The starting design is an antibody Fv, made of heavy-chain (HC) and light-chain (LC) variable domains, set against an Stc1 domain-containing protein from Dikarya.

Target sequence: MADTAVAPVTSIELHEAMVCAEHREEICDMCNVDYRQENDEFFGFTPADRTALTIPALGGLKDGVWSCKKHTNTECTQCFNWKKQLNKLHKEAKKAGK

Starting design: VH: EVQLVQSGAEVKKPGESLKISCQAFGYDITRHGIEWIRQMPGQGLEWIGLIVPRFGEANYNENFKGQATLSADKSSSTAYLQWSSLKASDTAMYFCARKFLPERDPGKRSYWGQGTMVTVSS VL: DVVMTQTPLSLPVTPGEPASISCTSGQSLDYYGGNSALHWYLQKPGQSPKLLIYKASNRLSGVPDRFSGSGSGTDFTLKISRVEAEDVGVYFCSQYLQYPFTFGQGTKLEIK

Here is the predicted structure of the unmutated complex.
Amino acid sequence: MADTAVAPVTSIELHEAMVCAEHREEICDMCNVDYRQENDEFFGFTPADRTALTIPALGGLKDGVWSCKKHTNTECTQCFNWKKQLNKLHKEAKKAGK
Amino acid sequence: EVQLVQSGAEVKKPGESLKISCQAFGYDITRHGIEWIRQMPGQGLEWIGLIVPRFGEANYNENFKGQATLSADKSSSTAYLQWSSLKASDTAMYFCARKFLPERDPGKRSYWGQGTMVTVSS
Amino acid sequence: DVVMTQTPLSLPVTPGEPASISCTSGQSLDYYGGNSALHWYLQKPGQSPKLLIYKASNRLSGVPDRFSGSGSGTDFTLKISRVEAEDVGVYFCSQYLQYPFTFGQGTKLEIK
Repeated sequence: MADTAVAPVTSIELHEAMVCAEHREEICDMCNVDYRQENDEFFGFTPADRTALTIPALGGLKDGVWSCKKHTNTECTQCFNWKKQLNKLHKEAKKAGK
Repeated sequence: EVQLVQSGAEVKKPGESLKISCQAFGYDITRHGIEWIRQMPGQGLEWIGLIVPRFGEANYNENFKGQATLSADKSSSTAYLQWSSLKASDTAMYFCARKFLPERDPGKRSYWGQGTMVTVSS
Repeated sequence: DVVMTQTPLSLPVTPGEPASISCTSGQSLDYYGGNSALHWYLQKPGQSPKLLIYKASNRLSGVPDRFSGSGSGTDFTLKISRVEAEDVGVYFCSQYLQYPFTFGQGTKLEIK
């Protein structure tokens, strides 16, 4: 390696949840990524084979922060409450024996 | 510069309790969990648990549940390991380490405290 | 608990020669995305452990490219292409697939 190469950006933080940069999905087959373990650990959960976070439709960027499309709000506590989703998804995974 | 600084060495008697601090510098403590690992003399590493300071939630090695308690104080950027009713077999070097999450650390660096030697003798 | 077994436990090496450390897990460490939940650490004399390799094969920043990690499933290898005096210490593999995270026994690399 003759110089310090910067790897292409493959992931972004969407209101603290890690998603693929191109498709904004937590699990993306096209990008061959799965961020569930990273997100579980960041939000204080034991890693589990749960279904992926549901990503809301996004509006525009304001100062590098995405708004939700439904409410046009960069601070939306309904659309970007990942911990609430994760609580539900972890309960579902436990019931399914995962 | 990111740095974890632990409290100093301690000499304890069996049955006493322990509280070790791990103060974080150079980053927002709510962005990463803190792991606790111990190393008994001449032996390998044992994972004690993980505290997530953002939410105050901890995950424990089942073998230490009921003995170890992890906590964090966000305002002082400090994580704590408490250990109840020490035994001579708890003599070890205790380390804190910032949990490595590669997608959330563009620098890709490993940060450990310097260690706290705890000697439990009668 | 996932048992991690390292071989060898003691590894005397002549400077400039290669070294190889094996790590075997009691269950597959593969998870989604083609990744393995396996780390390698080095603890130099008198120091805290430091992460060298994450996800079986990825070097952390500042780790020389003479270090390489490989493997998947249950079998992993750390190789040093040419050992230098600064490489002395104890090498640990660890799994981070499920709690409790567990470590191999350690491999003590020494200059002969």

Numbering runs sequentially along each chain rather than by an antibody scheme. Binder residues carry HC or LC, and unprefixed residues belong to the target. All structures and binding effects here are computational predictions, with no experimental measurements behind them.

The HC CDR3 loop lies against a target helix bearing Glu38, Glu41 and Phe42, with HC Arg104 reaching across to Glu13. HC CDR1 and CDR2 form salt bridges with Glu13, Glu16 and Lys83, and HC Phe55 rests against Phe43. The light chain meets the target around Asp34 and the loop from Thr46 to Asp49.

## Mutant 1: HC 103

What's the likely effect of HC Glu103Tyr?

Result: Likely no real change in binding. The CDR3 tyrosine keeps the glutamate's contacts with Tyr35 and Glu38, including the backbone hydrogen bond to Glu38, and adds Ser11 and Met18. However, HC Leu101 loses Glu41 and Phe42, which may offset the gain. The starting design remains the running best.

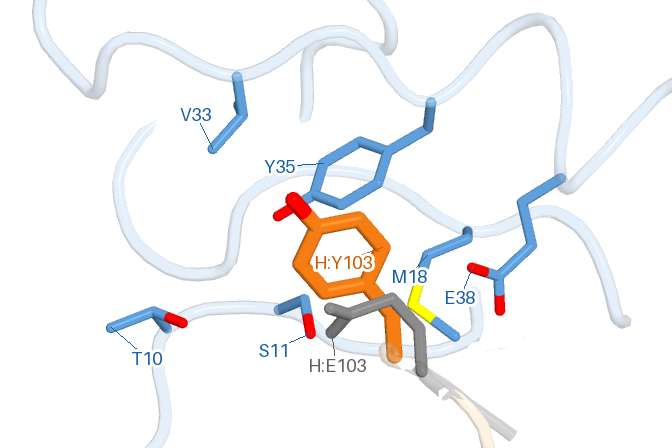
HC Glu103Tyr near Met18, Tyr35 and Glu38, with the old side chain gray, the new one orange and target residues blue. The close-ups each come from a single predicted structure, whose polar contacts are dashed; only those that persist from model to model count as bonds in the text.

## Mutant 2: LC 32

Would you expect LC Tyr32Phe to loosen this binder's hold on the target?

Result: No, the predicted hold is unchanged. Both rings lie against Asp34, Arg36 and Asp49, so the hydroxyl on this CDR1 residue seems dispensable. The tyrosine stays.

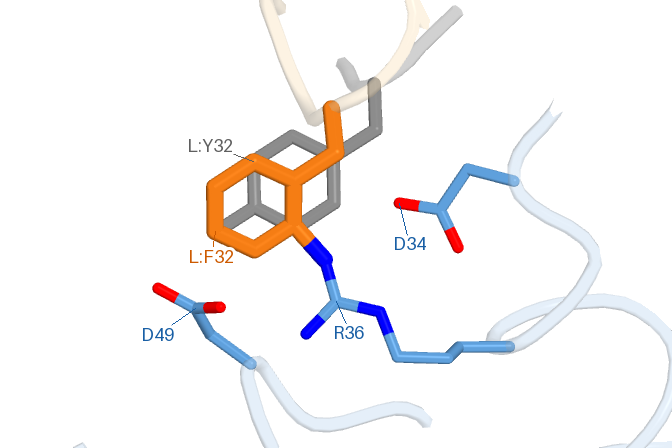
LC Tyr32Phe beside Asp34, Arg36 and Asp49.

## Mutant 3: HC 31, HC 52 and LC 35

What's HC Arg31Lys + HC Val52Leu + LC Asn35Lys likely to do to binding?

Result: Likely enhance it. HC Lys31 preserves the salt bridge to Glu13. HC Leu52, in CDR2, grazes Phe43 as well as the valine's Phe42 and Gly44. LC 35 makes no lasting contact either way, while LC Tyr96 picks up Pro47. No single mutation can be credited, and all three enter the running best.

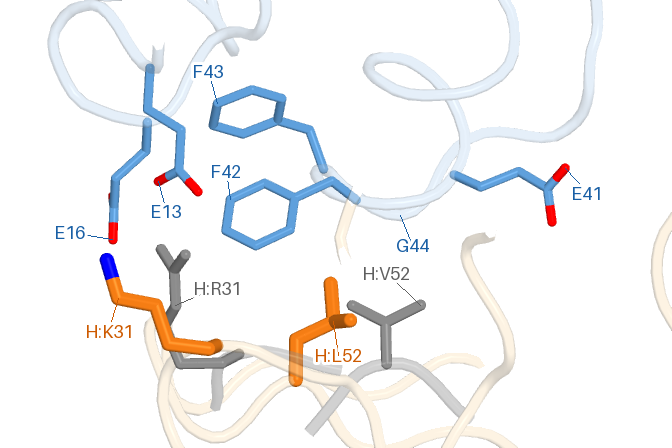
HC Arg31Lys + HC Val52Leu with Glu13, Phe42, Phe43 and Gly44.

## Mutant 4: HC 55

Statement: HC Phe55Ile would impair recognition of the target. True?

Result: True, predicted recognition is severely impaired. The CDR2 phenylalanine nestles against Phe43 and Lys83, whereas the isoleucine mutant cannot be placed reliably on the target. A broad, flat ring probably fits this patch in a way a shorter, branched side chain cannot. The mutation is dropped.

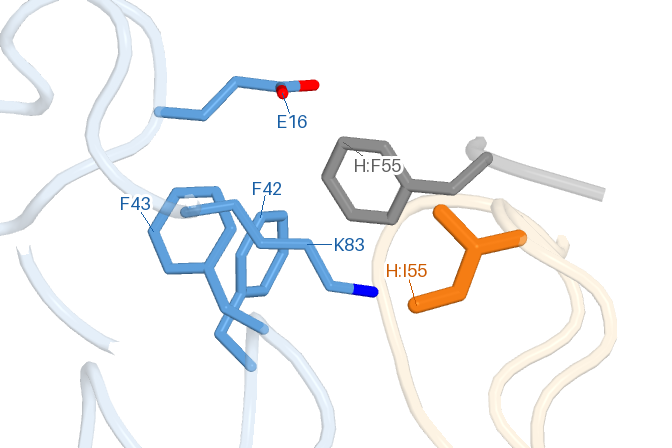
HC Phe55Ile near Phe42, Phe43 and Lys83.

## Mutant 5: LC 99

What's the likely effect of LC Tyr99His?

Result: Likely a loss in binding. The CDR3 tyrosine hydrogen-bonds to the Gly44 backbone and leans on Thr46. Histidine only brushes Thr46, perhaps because it is too short to do both jobs. Light-chain contacts with Gln37, Glu41 and Pro47 also fall away, despite some heavy-chain gains. The tyrosine is retained.

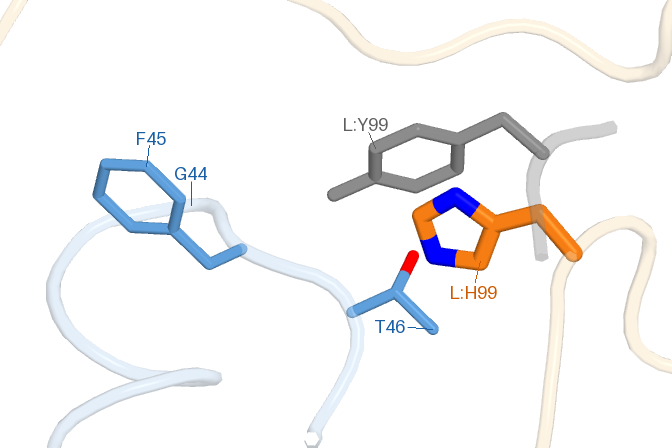
LC Tyr99His beside Gly44, Phe45 and Thr46.

## Mutant 6: HC 101, LC 97 and LC 99

Would you expect HC Leu101Val + LC Leu97Lys + LC Tyr99Trp to loosen this binder's hold on the target?

Result: Yes, the predicted hold loosens drastically. Beforehand, HC Leu101 sits against Glu38, Glu41 and Phe42, the LC Leu97 backbone bonds to Thr46, and LC Tyr99 engages Gly44 and Thr46. The mutant has no dependable binding position. Disturbing both CDR3 loops may be too much, but blame cannot be divided. None is kept.

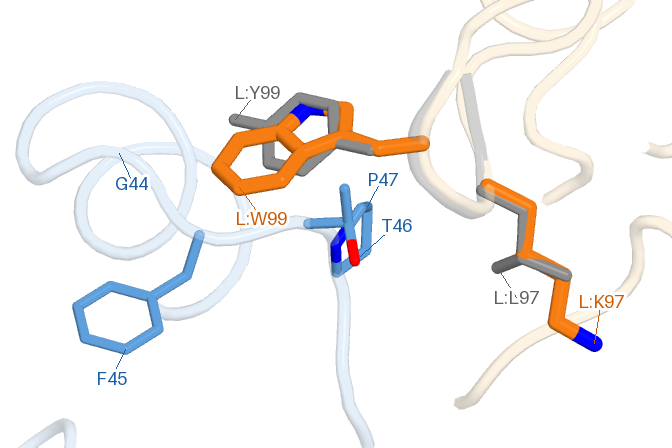
LC Tyr99Trp + LC Leu97Lys, laid onto the earlier design's pose, near Gly44, Thr46 and Pro47.

## Mutant 7: HC 32

What's HC His32Phe likely to do to binding?

Result: Likely enhance it. Neither residue at this CDR1 position holds a stable contact with the target, so contacts don't explain the gain. Phenylalanine might support the neighboring loops better, but that is conjecture. It joins the running best.

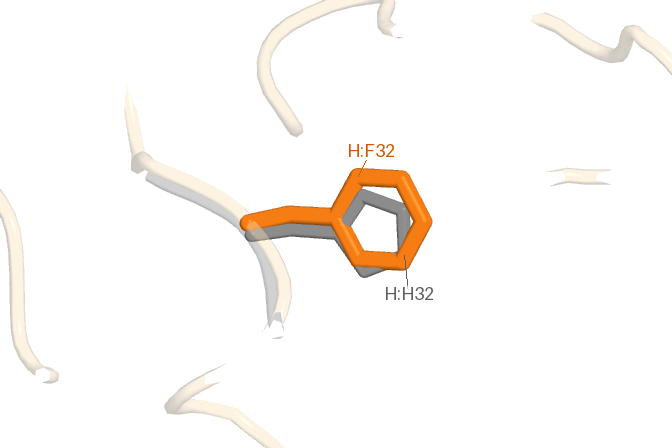
HC His32Phe, with no target residue close enough to draw.

## Mutant 8: LC 96

Statement: LC Tyr96Arg would impair recognition of the target. True?

Result: Not true; predicted recognition stays steady. The CDR3 tyrosine rests against Glu41, while arginine merely skims Pro47 and forms no salt bridge. Elsewhere, LC Lys55 gains a contact with Gln37 and LC Tyr32 loses Asp34. The ring appears replaceable, but the running best stands.

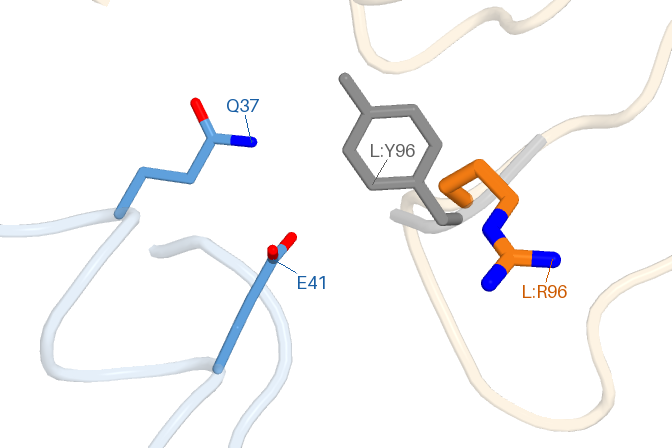
LC Tyr96Arg near Gln37 and Glu41.

## Mutant 9: HC 99

What's the likely effect of HC Lys99Gln?

Result: Likely a gain in binding. This CDR3 lysine forms a salt bridge with Glu41 in the starting design, but in the running best it only lies against it. Glutamine hydrogen-bonds to the Glu41 backbone, and HC Arg104 gains a backbone bond to Glu38. A neutral amide may suit this spot better than a poorly paired charge. The mutation is carried forward.

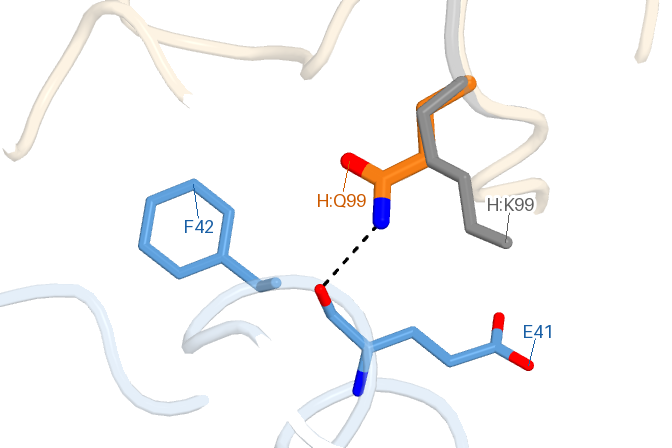
HC Lys99Gln beside Glu41 and Phe42.

## Mutant 10: LC 32

Would you expect LC Tyr32Phe to loosen the hold of the updated running best?

Result: No, the predicted hold is again unchanged. The tyrosine now also touches Ala48 and hydrogen-bonds to the Gln37 backbone. Phenylalanine loses that bond but covers the same residues, suggesting the bond adds little. It is not adopted.

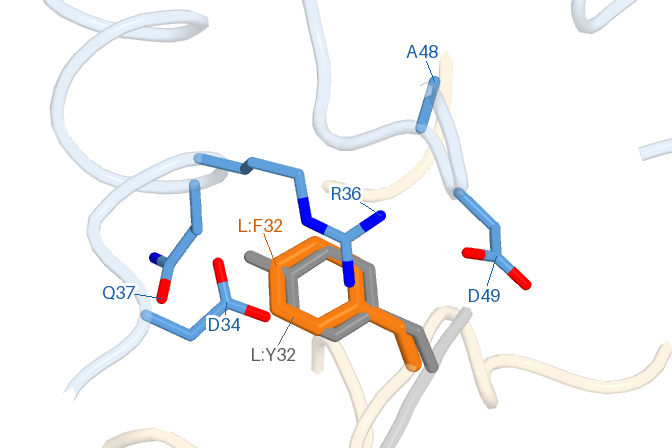
LC Tyr32Phe among Asp34, Arg36, Gln37, Ala48 and Asp49.

## Mutant 11: HC 54, 101 and 103

What's HC Arg54His + HC Leu101Tyr + HC Glu103Lys likely to do to binding?

Result: Likely diminish it greatly. HC His54 gives up the arginine's salt bridge to Glu16 and only grazes Phe42. HC Tyr101 keeps Glu41 and Phe42 but loses Glu38, while HC Lys103 retains the old contacts and adds Met18. HC Gln99 also loses its bond to Glu41, and HC Arg104 its salt bridge to Glu38. The cost may be cumulative, and the set is discarded.

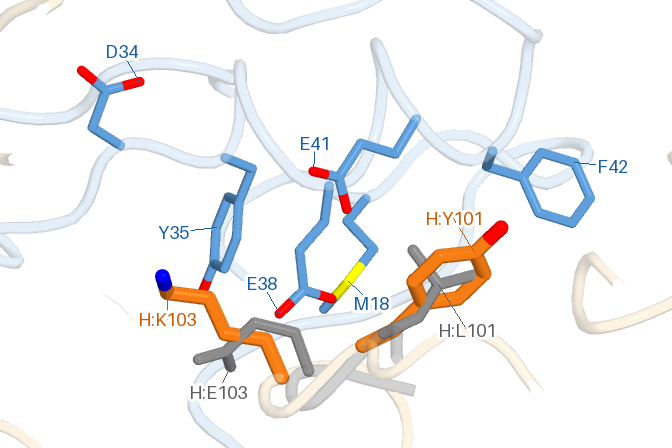
HC Glu103Lys + HC Leu101Tyr with Met18, Tyr35, Glu38, Glu41 and Phe42.

## Mutant 12: LC 31

Statement: LC Tyr31Leu would impair recognition of the target. True?

Result: Not true; recognition is expected to hold steady. The CDR1 leucine keeps the tyrosine's contact with Pro47 but loses Gln37, and light-chain hydrogen bonds to Gly44 and Thr46 lapse. The contacts don't explain why this costs so little. The tyrosine remains.

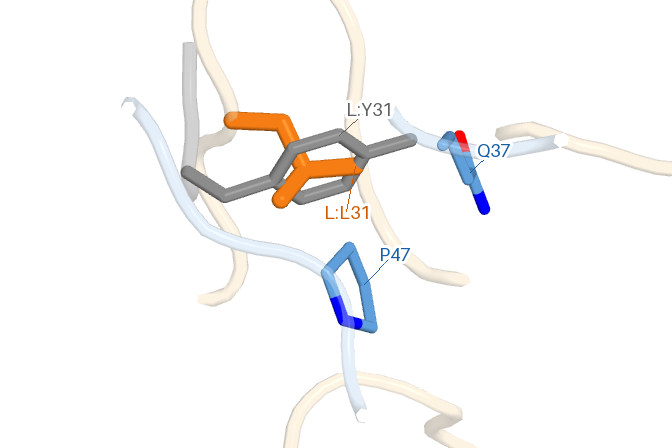
LC Tyr31Leu near Gln37 and Pro47.

## Mutant 13: HC 103

What's the likely effect of HC Glu103Gln?

Result: Likely little change in binding. Glutamine trades Tyr35 for Met18 and still contacts Glu38, though HC Arg104 loses its salt bridge there. The backbone hydrogen bond to Glu38 survives every substitution tried at this position, and the negative charge seems unnecessary. The running best is unchanged.

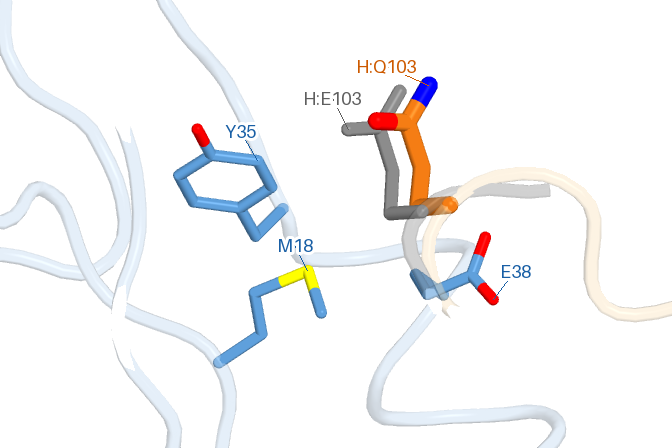
HC Glu103Gln beside Met18, Tyr35 and Glu38.

## Mutant 14: HC 108

Would you expect HC Lys108Asn to loosen this binder's hold on the target?

Result: No, the modelled hold is about the same. Neither side chain at this CDR3 position engages the target consistently, so removing the charge probably matters little. The lysine stays.

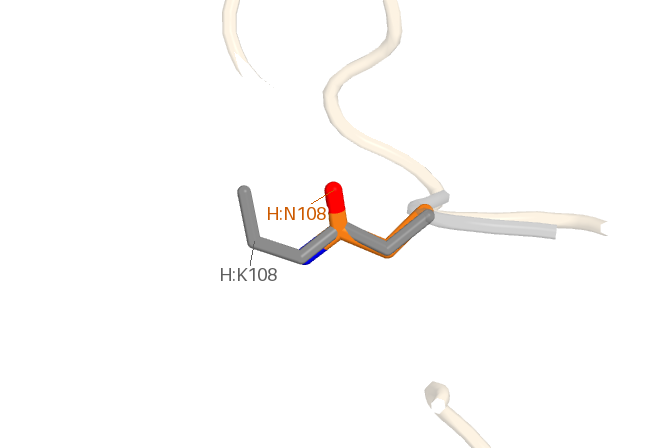
HC Lys108Asn, with no target residue near enough to show.

## Mutant 15: HC 54

What's HC Arg54Gln likely to do to binding?

Result: Likely nothing. The CDR2 glutamine still lies against Glu16 and replaces the salt bridge with a hydrogen bond. A neutral polar partner appears sufficient, though the running best keeps its arginine.

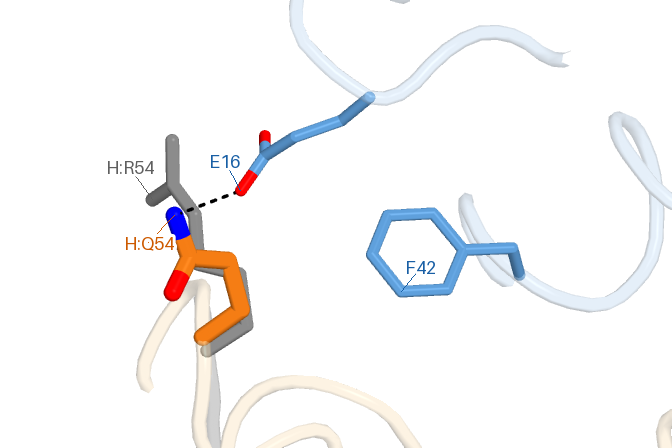
HC Arg54Gln near Glu16 and Phe42.

## Mutant 16: LC 32

Statement: LC Tyr32His would impair recognition of the target. True?

Result: Not true; predicted recognition stays level. Histidine loses Gln37 and Ala48, but still meets Asp49 and hydrogen-bonds to Asp34 and Arg36. These polar bonds plausibly compensate for the smaller ring. The mutation is not carried forward.

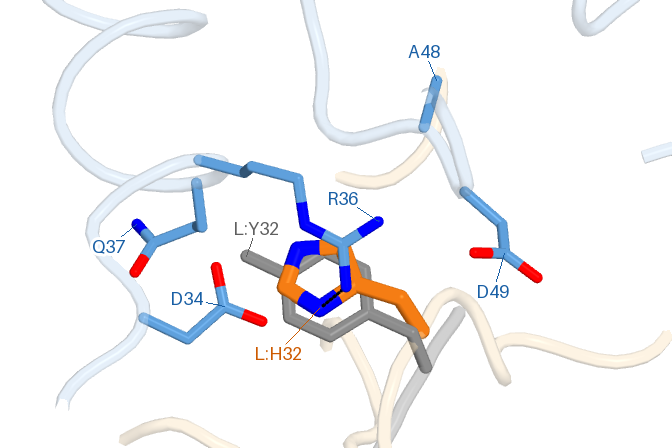
LC Tyr32His among Asp34, Arg36, Gln37, Ala48 and Asp49.

## Mutant 17: HC 104

What's the likely effect of HC Arg104Ala?

Result: Likely a loss in binding. The CDR3 arginine forms salt bridges with Glu13 and Glu38, hydrogen-bonds to Asn39 and the Glu16 backbone, and lies along Met18 and Phe42. Alanine retains only the backbone bond to Glu38. A long stem with a positive tip seems well matched to this partly hydrophobic, partly acidic site. The arginine is kept.

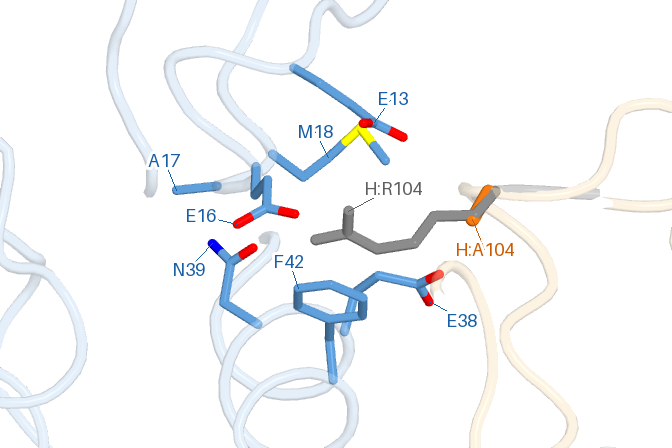
HC Arg104Ala with Glu13, Glu16, Met18, Glu38, Asn39 and Phe42.

## Mutant 18: HC 52, LC 32 and LC 97

Would you expect HC Leu52Ile + LC Tyr32Arg + LC Leu97Val to loosen this binder's hold on the target?

Result: Yes, it is predicted to loosen. HC Ile52 settles against Gly44 but no longer brushes Phe42 or Phe43. LC Arg32 keeps only Asp34 of the tyrosine's partners and brings a positive charge near Arg36. LC Val97 loses the backbone bond to Thr46, and contacts from HC Phe55, LC Tyr99 and LC Phe101 are lost too. Charge repulsion may contribute, but it isn't isolated. All three are dropped.

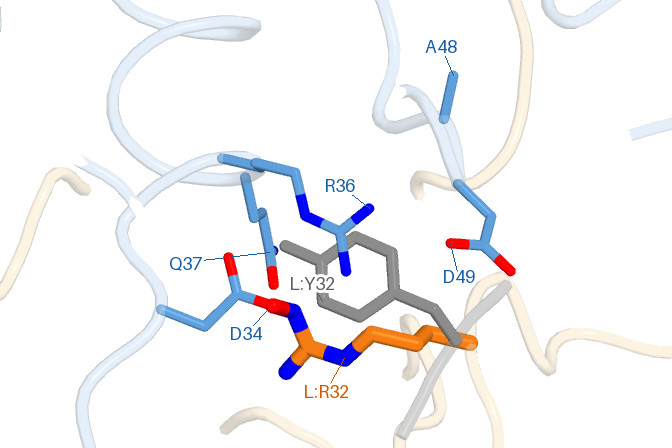
LC Tyr32Arg near Asp34, Arg36 and Asp49.

## The final design

The overall best is mutant 9, which carries HC Arg31Lys + HC His32Phe + HC Val52Leu + HC Lys99Gln + LC Asn35Lys. It is predicted to bind far better than the starting design, with a confidently modelled interface.

Final design: VH: EVQLVQSGAEVKKPGESLKISCQAFGYDITKFGIEWIRQMPGQGLEWIGLILPRFGEANYNENFKGQATLSADKSSSTAYLQWSSLKASDTAMYFCARQFLPERDPGKRSYWGQGTMVTVSS VL: DVVMTQTPLSLPVTPGEPASISCTSGQSLDYYGGKSALHWYLQKPGQSPKLLIYKASNRLSGVPDRFSGSGSGTDFTLKISRVEAEDVGVYFCSQYLQYPFTFGQGTKLEIK

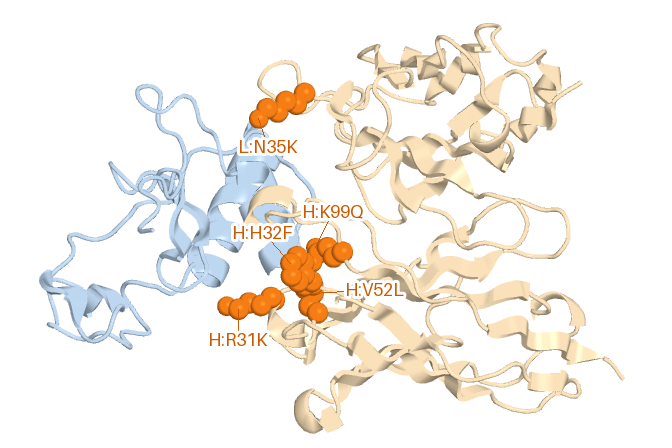
The whole final complex, with the target pale blue, the binder pale orange and side chains that differ from the start as orange spheres.

## What this target wants

The predictions favor an aromatic ring at HC 55 against Phe42, Phe43 and Lys83, an arginine at HC 104 between Glu13 and Glu38, and a tyrosine at LC 99 along Gly44 and Thr46. They prefer glutamine to lysine at HC 99, beside Glu41, and phenylalanine to histidine at HC 32, away from the target.

Other positions look more flexible. LC 32 accepts tyrosine, phenylalanine or histidine, HC 54 accepts arginine or glutamine opposite Glu16, and HC 103 accepts glutamate, glutamine or tyrosine. LC 31, LC 96 and HC 108 each tolerate the substitution tried.

The predictions argue against shrinking HC 55, HC 104 or LC 99. More tentatively, since the evidence comes only from combined mutations, they favor keeping the leucines at HC 101 and LC 97 and avoiding a positive charge at LC 32, next to the target's Arg36.